# Single mutations in a minibinder against a DUF4398 domain-containing protein

The target was a DUF4398 domain-containing protein from Oxalobacteraceae.

Target sequence: MLTTSDVSNLVKLETEYHAAVEHRSAAREVANSADFQFRATLEVCEHAINLQRALEKNRFHEAEEAYTPAHRMLMNMQYKARDLYRHADEAYKDAHTAAEKSFYAVKEARVSATSGAPQTHSGTDEILLKDIS

Starting minibinder sequence: ELSLVEAAEGLAARPAAAGFPLRVRREDDGRRVEVYRFLDLVLRVEIEDDEDDDRRRVRLTITNEEEGETVTIEAEEPLTEEQRRRLR

All structures and binding outcomes described here were predicted by computation, and none was measured in an assay.

## 1. L39T

The starting design served as the first reference, the best design so far against which a mutation was judged. Its loop residue L39, which rested against target M77, K80 and A81, was replaced with threonine. The design underperformed in silico and was set aside. No reliable bound arrangement emerged, so new contacts could not be assigned. Threonine was probably too short and polar to cover this largely nonpolar patch.

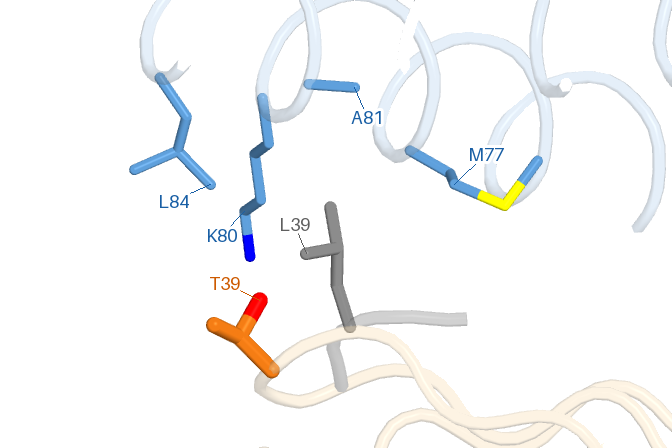
Binder mutation L39T, with the old side chain in gray, the new one in orange, and target M77, K80, A81 and L84 in blue. Here and below, any dashes link polar atoms that lie close in one sampled model; the text follows the consensus of the predictions, so the two can differ.

## 2. E69Q

In strand 5 of the binder, E69 lay against target M73. Changing it to glutamine, similar in size but uncharged, was computed to be neutral, and the reference was retained. Q69 still met M73, suggesting that this contact needed no charge. Elsewhere, binder R14 gained packing with target A40 and E43 and a salt bridge to the latter, without net benefit.

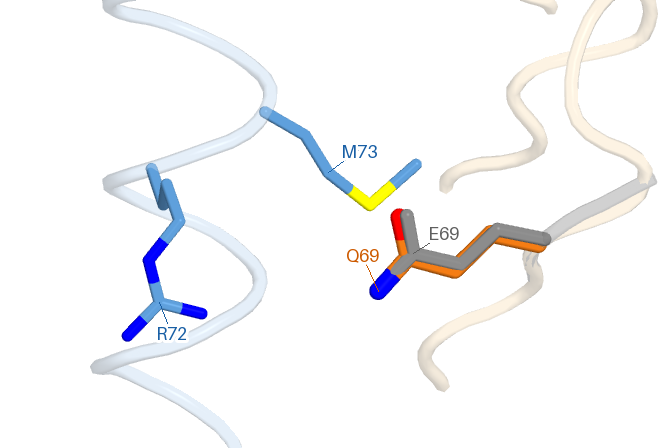
Binder mutation E69Q beside target R72 and M73.

## 3. E69D

Aspartate at the same position kept the charge but shortened the side chain that reached target M73. The calculation showed no preference, and E69 stayed. D69 only grazed M73, the salt bridge from binder E66 to target K80 disappeared, and binder R14 met target E43. Taken with E69Q, this implied that neither charge nor full length was critical here.

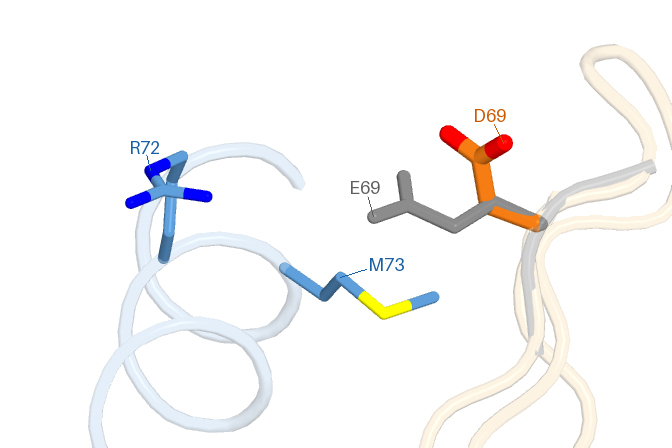
Binder mutation E69D with target R72 and M73.

## 4. A18W

Binder A18, in helix 1, had only marginal contact with target F36 and Q37 and was enlarged to tryptophan. This design was predicted to bind worse and was dropped. W18 settled against target A40 and V44, and binder R14 formed a salt bridge with target E43, but binder L41 lost target L74. The bulky ring may have shifted the partners at the expense of existing hydrophobic packing.

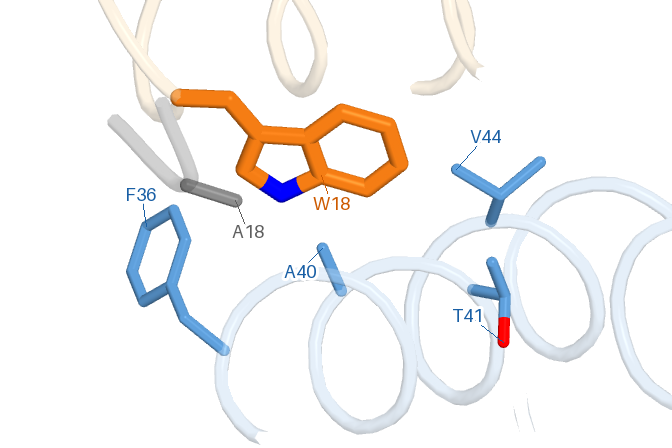
Binder mutation A18W near target F36, A40, T41 and V44.

## 5. F38L

The aromatic ring of F38, in binder strand 2, leaned on target M77. Its replacement with leucine was favored by the calculation, and this design became the reference. L38 kept the M77 contact, while binder P15 and D40 gained packing against target V44 and K80, respectively. A salt bridge formed from binder R14 to target E43, and the one from binder E66 to target K80 was lost. A smaller hydrophobic side chain plausibly let the neighboring surfaces fit more closely.

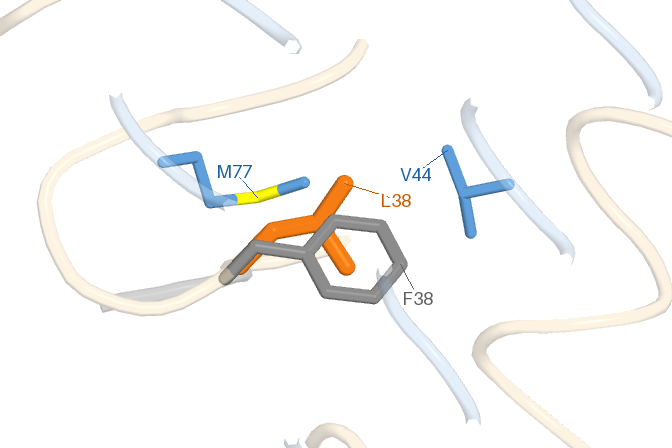
Binder mutation F38L with target V44 and M77.

## 6. E76S

On the F38L background, binder E76, a strand 5 residue that just brushed target F60, was changed to serine. The mutation was computed to be favorable and was carried forward. S76 remained equally peripheral to F60, and binder L4 lost its packing on that ring, so the contacts did not explain the gain.

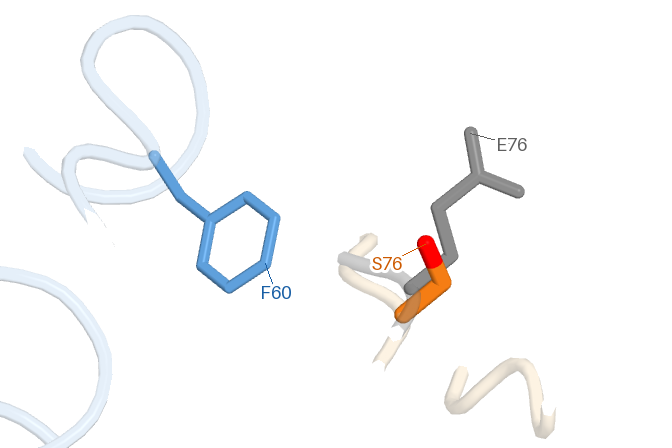
Binder mutation E76S beside target F60.

## 7. A7P

In the reference, now carrying F38L and E76S, A7 of helix 1 sat against target N50 and L51. With proline in its place, the design was predicted to bind far worse and was discarded. It could not be placed on the target with confidence. Proline lacks a backbone amide hydrogen and tends to bend helices, so it probably distorted the segment that presented this part of the binding surface.

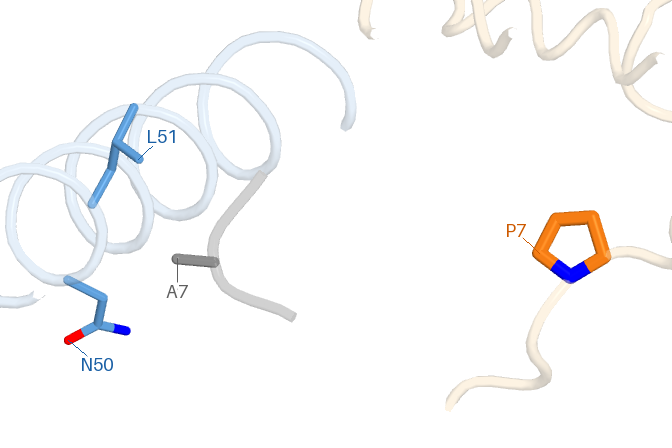
Binder mutation A7P, superimposed on the earlier design's pose, with target N50 and L51.

## 8. A75I

Binder A75, in strand 5, contacted target F60 through its methyl group. The larger isoleucine performed about as well in silico and was not adopted. I75 skimmed target L51, L55, F60 and A63 without fitting closely against any of them. Binder L4 gained target A54 and F60, whereas binder I73 lost target L55, so the added bulk seemed merely to redistribute the packing.

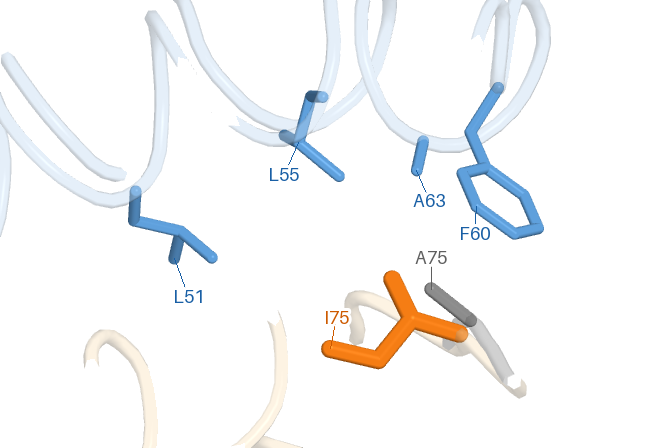
Binder mutation A75I among target L51, L55, F60 and A63.

## 9. G10Q

Glutamine was introduced at G10 of binder helix 1, which in the reference scarcely reached target H47. Predicted binding was essentially unchanged, and glycine remained. Q10 lay along H47 and donated or accepted a hydrogen bond at target N50, while binder A7 lost its contact with N50. That loss, or the cost of removing water from the polar groups, may have offset the new interactions.

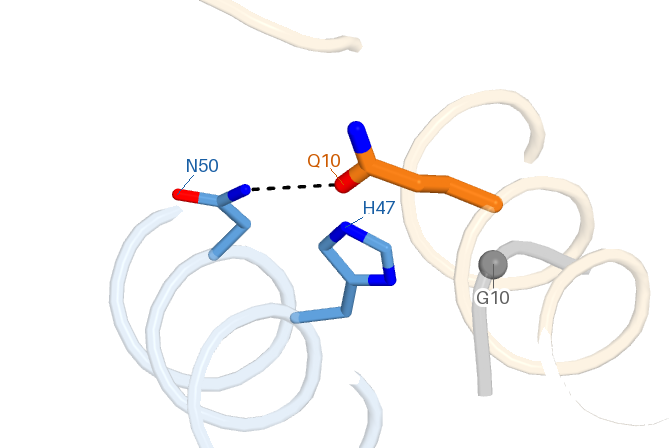
Binder mutation G10Q with target H47 and N50.

## 10. P15F

Further along helix 1, binder P15 touched target V44 and was mutated to phenylalanine. The design outperformed the reference in silico and replaced it. F15 spanned target V44 and L74. Binder R14 also gained target V44 and binder L39 gained target Q37, although binder L11 and F20 lost target H47 and Q37, respectively. The ring probably filled hydrophobic space that proline could not reach. Removing a proline may also have steadied the helix, and the two effects could not be separated.

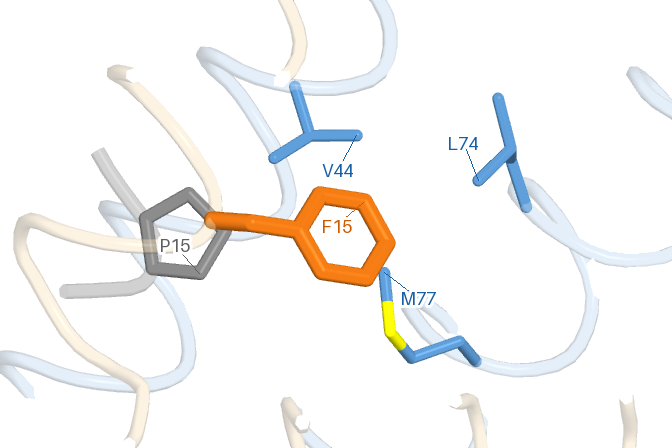
Binder mutation P15F with target V44, L74 and M77.

## 11. R14V

The reference now contained F38L, E76S and P15F. Its helix 1 residue R14 stretched across target E43, V44 and H47, forming a salt bridge with E43. Substitution with valine was predicted to be harmless, though it offered no reason to replace arginine. V14 met target A40, E43 and V44, and binder L11 exchanged target A48 for H47. The salt bridge appeared dispensable, perhaps because exposed ion pairs compete with water.

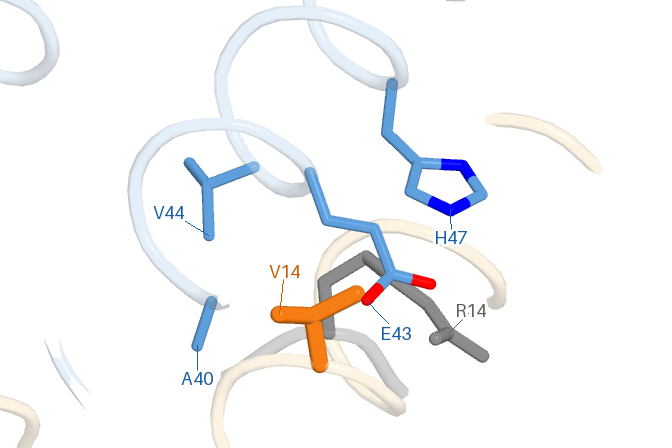
Binder mutation R14V with target A40, E43, V44 and H47.

## 12. L41V

L41, in binder strand 3, nestled among target M73, L74 and M77. Shortening it to valine was neither favored nor disfavored, and leucine was kept. V41 retained only M77, while binder L38 gained target T41. The side chain was still hydrophobic, and adjustment nearby may have compensated for its shorter reach.

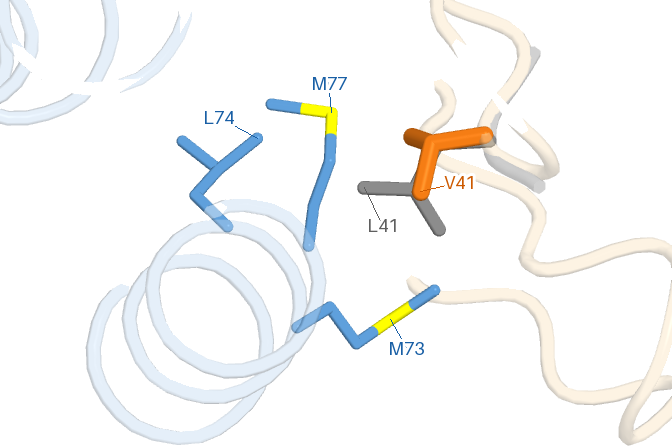
Binder mutation L41V beside target M73, L74 and M77.

## 13. L11I

Binder L11, which projected from helix 1 onto target V44 and A48, was exchanged for its isomer isoleucine. The design matched the reference in silico and was not taken further. I11 contacted target H47 and L51 instead, as binder R14 lost H47 and binder L60 lost L51. This stretch of target helix seemed to accept more than one arrangement of aliphatic side chains.

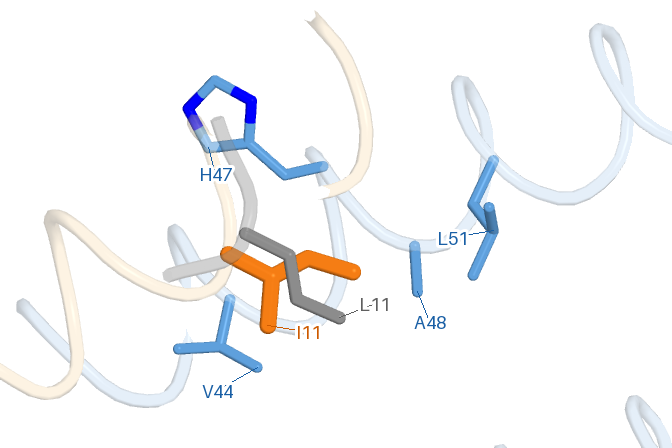
Binder mutation L11I with target V44, H47, A48 and L51.

## 14. T63W

T63 of binder strand 4 made only glancing contact with target M73. Tryptophan at this site was computed to make little difference, leaving the reference in place. Despite its size, W63 engaged M73 no more closely, probably because the position pointed largely away from the interface.

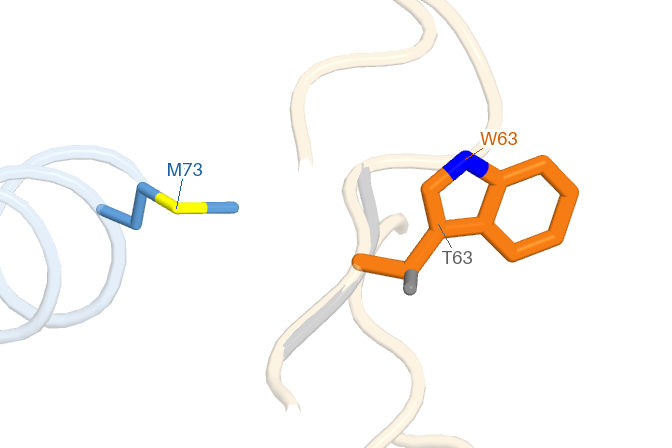
Binder mutation T63W near target M73.

## 15. R14G

Glycine removed the whole side chain of binder R14, the helix 1 residue that paired with target E43 and covered V44 and H47. Predicted binding stayed about level, and the mutation was not retained. G14 hardly touched target A40 and V44, while binder L11 regained target H47. Alongside R14V, this suggested that the arginine contributed little overall, despite its extensive contacts.

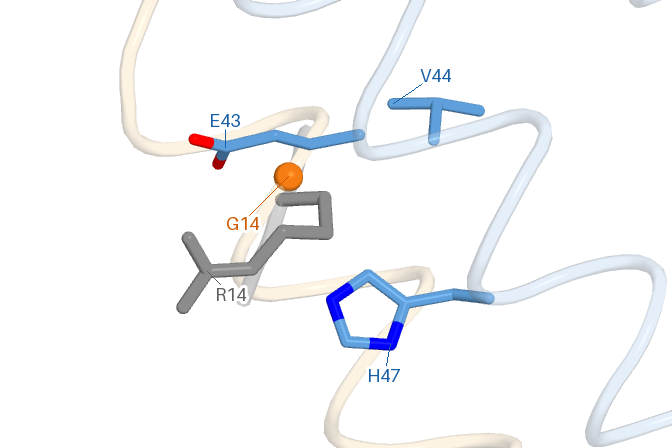
Binder mutation R14G with target E43, V44 and H47.

## 16. E74F

Binder E74, in strand 5, lay at the fringe of target A63 and was replaced with phenylalanine. The calculation did not distinguish this design from the reference, which was kept. F74 likewise only brushed A63. Side chains alternate between the faces of a strand, so with binder I73 and A75 facing the target, this one probably faced outward.

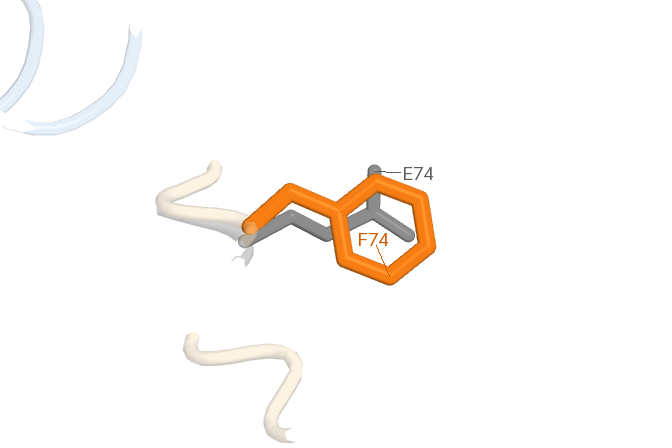
Binder mutation E74F, with no target residue near enough to be drawn.

## 17. I62L

In binder strand 4, I62 pressed against target A70, M73 and L74. Mutation to leucine was predicted to be neither helpful nor harmful, and isoleucine stayed. L62 reached the same residues, suggesting that hydrophobic volume mattered more here than the position of the branch.

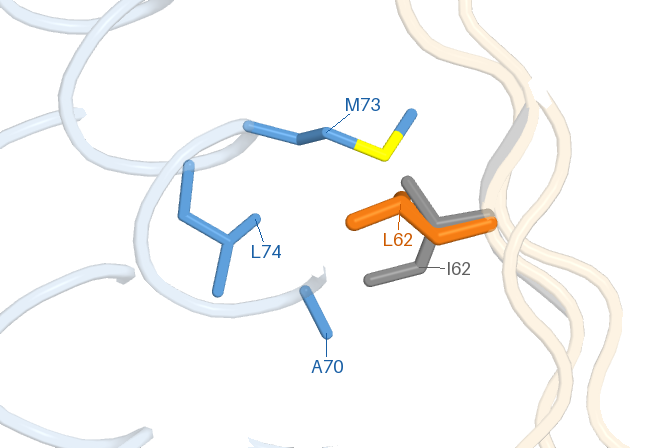
Binder mutation I62L with target A70, M73 and L74.

## 18. R55I

R55, also in binder strand 4, was only loosely in touch with target F60 and was changed to isoleucine. The computed effect was negligible, and the reference stood. I55 made no consistent contact with the target, as expected for a position outside the main binding surface.

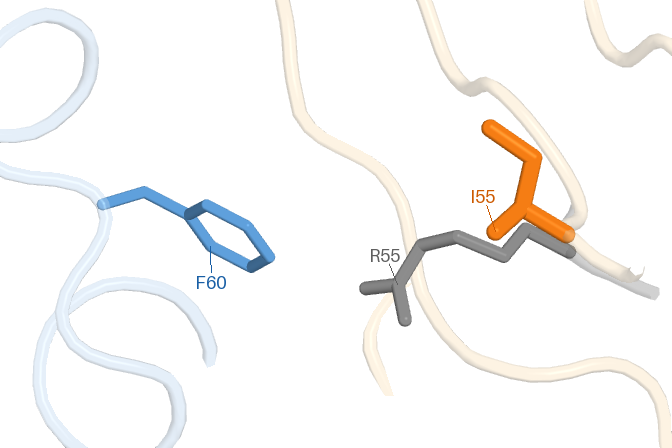
Binder mutation R55I near target F60.

## The resulting design and the target's preferences

The best design overall carried P15F, F38L and E76S. It was predicted to bind far better than the starting design, and its interface was modelled with confidence.

Final sequence: ELSLVEAAEGLAARFAAAGFPLRVRREDDGRRVEVYRLLDLVLRVEIEDDEDDDRRRVRLTITNEEEGETVTIEASEPLTEEQRRRLR

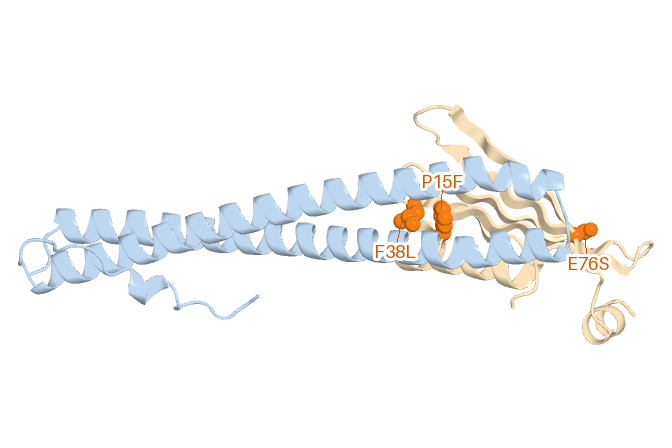
The whole final complex, with the target in pale blue, the binder in pale orange and the side chains that differ from the start as orange spheres.

The predictions favored a closely fitted hydrophobic surface laid across the target's helices. From binder helix 1, A7, L11, F15 and A18 covered target F36, A40, V44, A48, N50 and L51, with F15 also reaching target L74. Binder L38, L39, L41, I62 and V71 covered the patch around target A70, M73, L74 and M77, and binder I73 and A75 extended the interface to target L55, F60 and A63.

The preferred size depended on the binder position. The calculation favored phenylalanine over proline at 15, leucine over phenylalanine at 38, leucine over threonine at 39, and alanine over the alternatives tried at 7 and 18. Aliphatic exchanges were tolerated at 11, 41, 62 and 75. Serine was preferred to glutamate at 76, for no evident structural reason.

Charge appeared less important where it was tested at 14 and 69, while the salt bridges from binder D40 and E66 to target K80 were not probed directly. Hydrophobic replacements at peripheral positions 55, 63 and 74 brought no computed gain. The predictions argued against a short polar residue at 39, a bulky ring at 18 and, most strongly, proline at 7.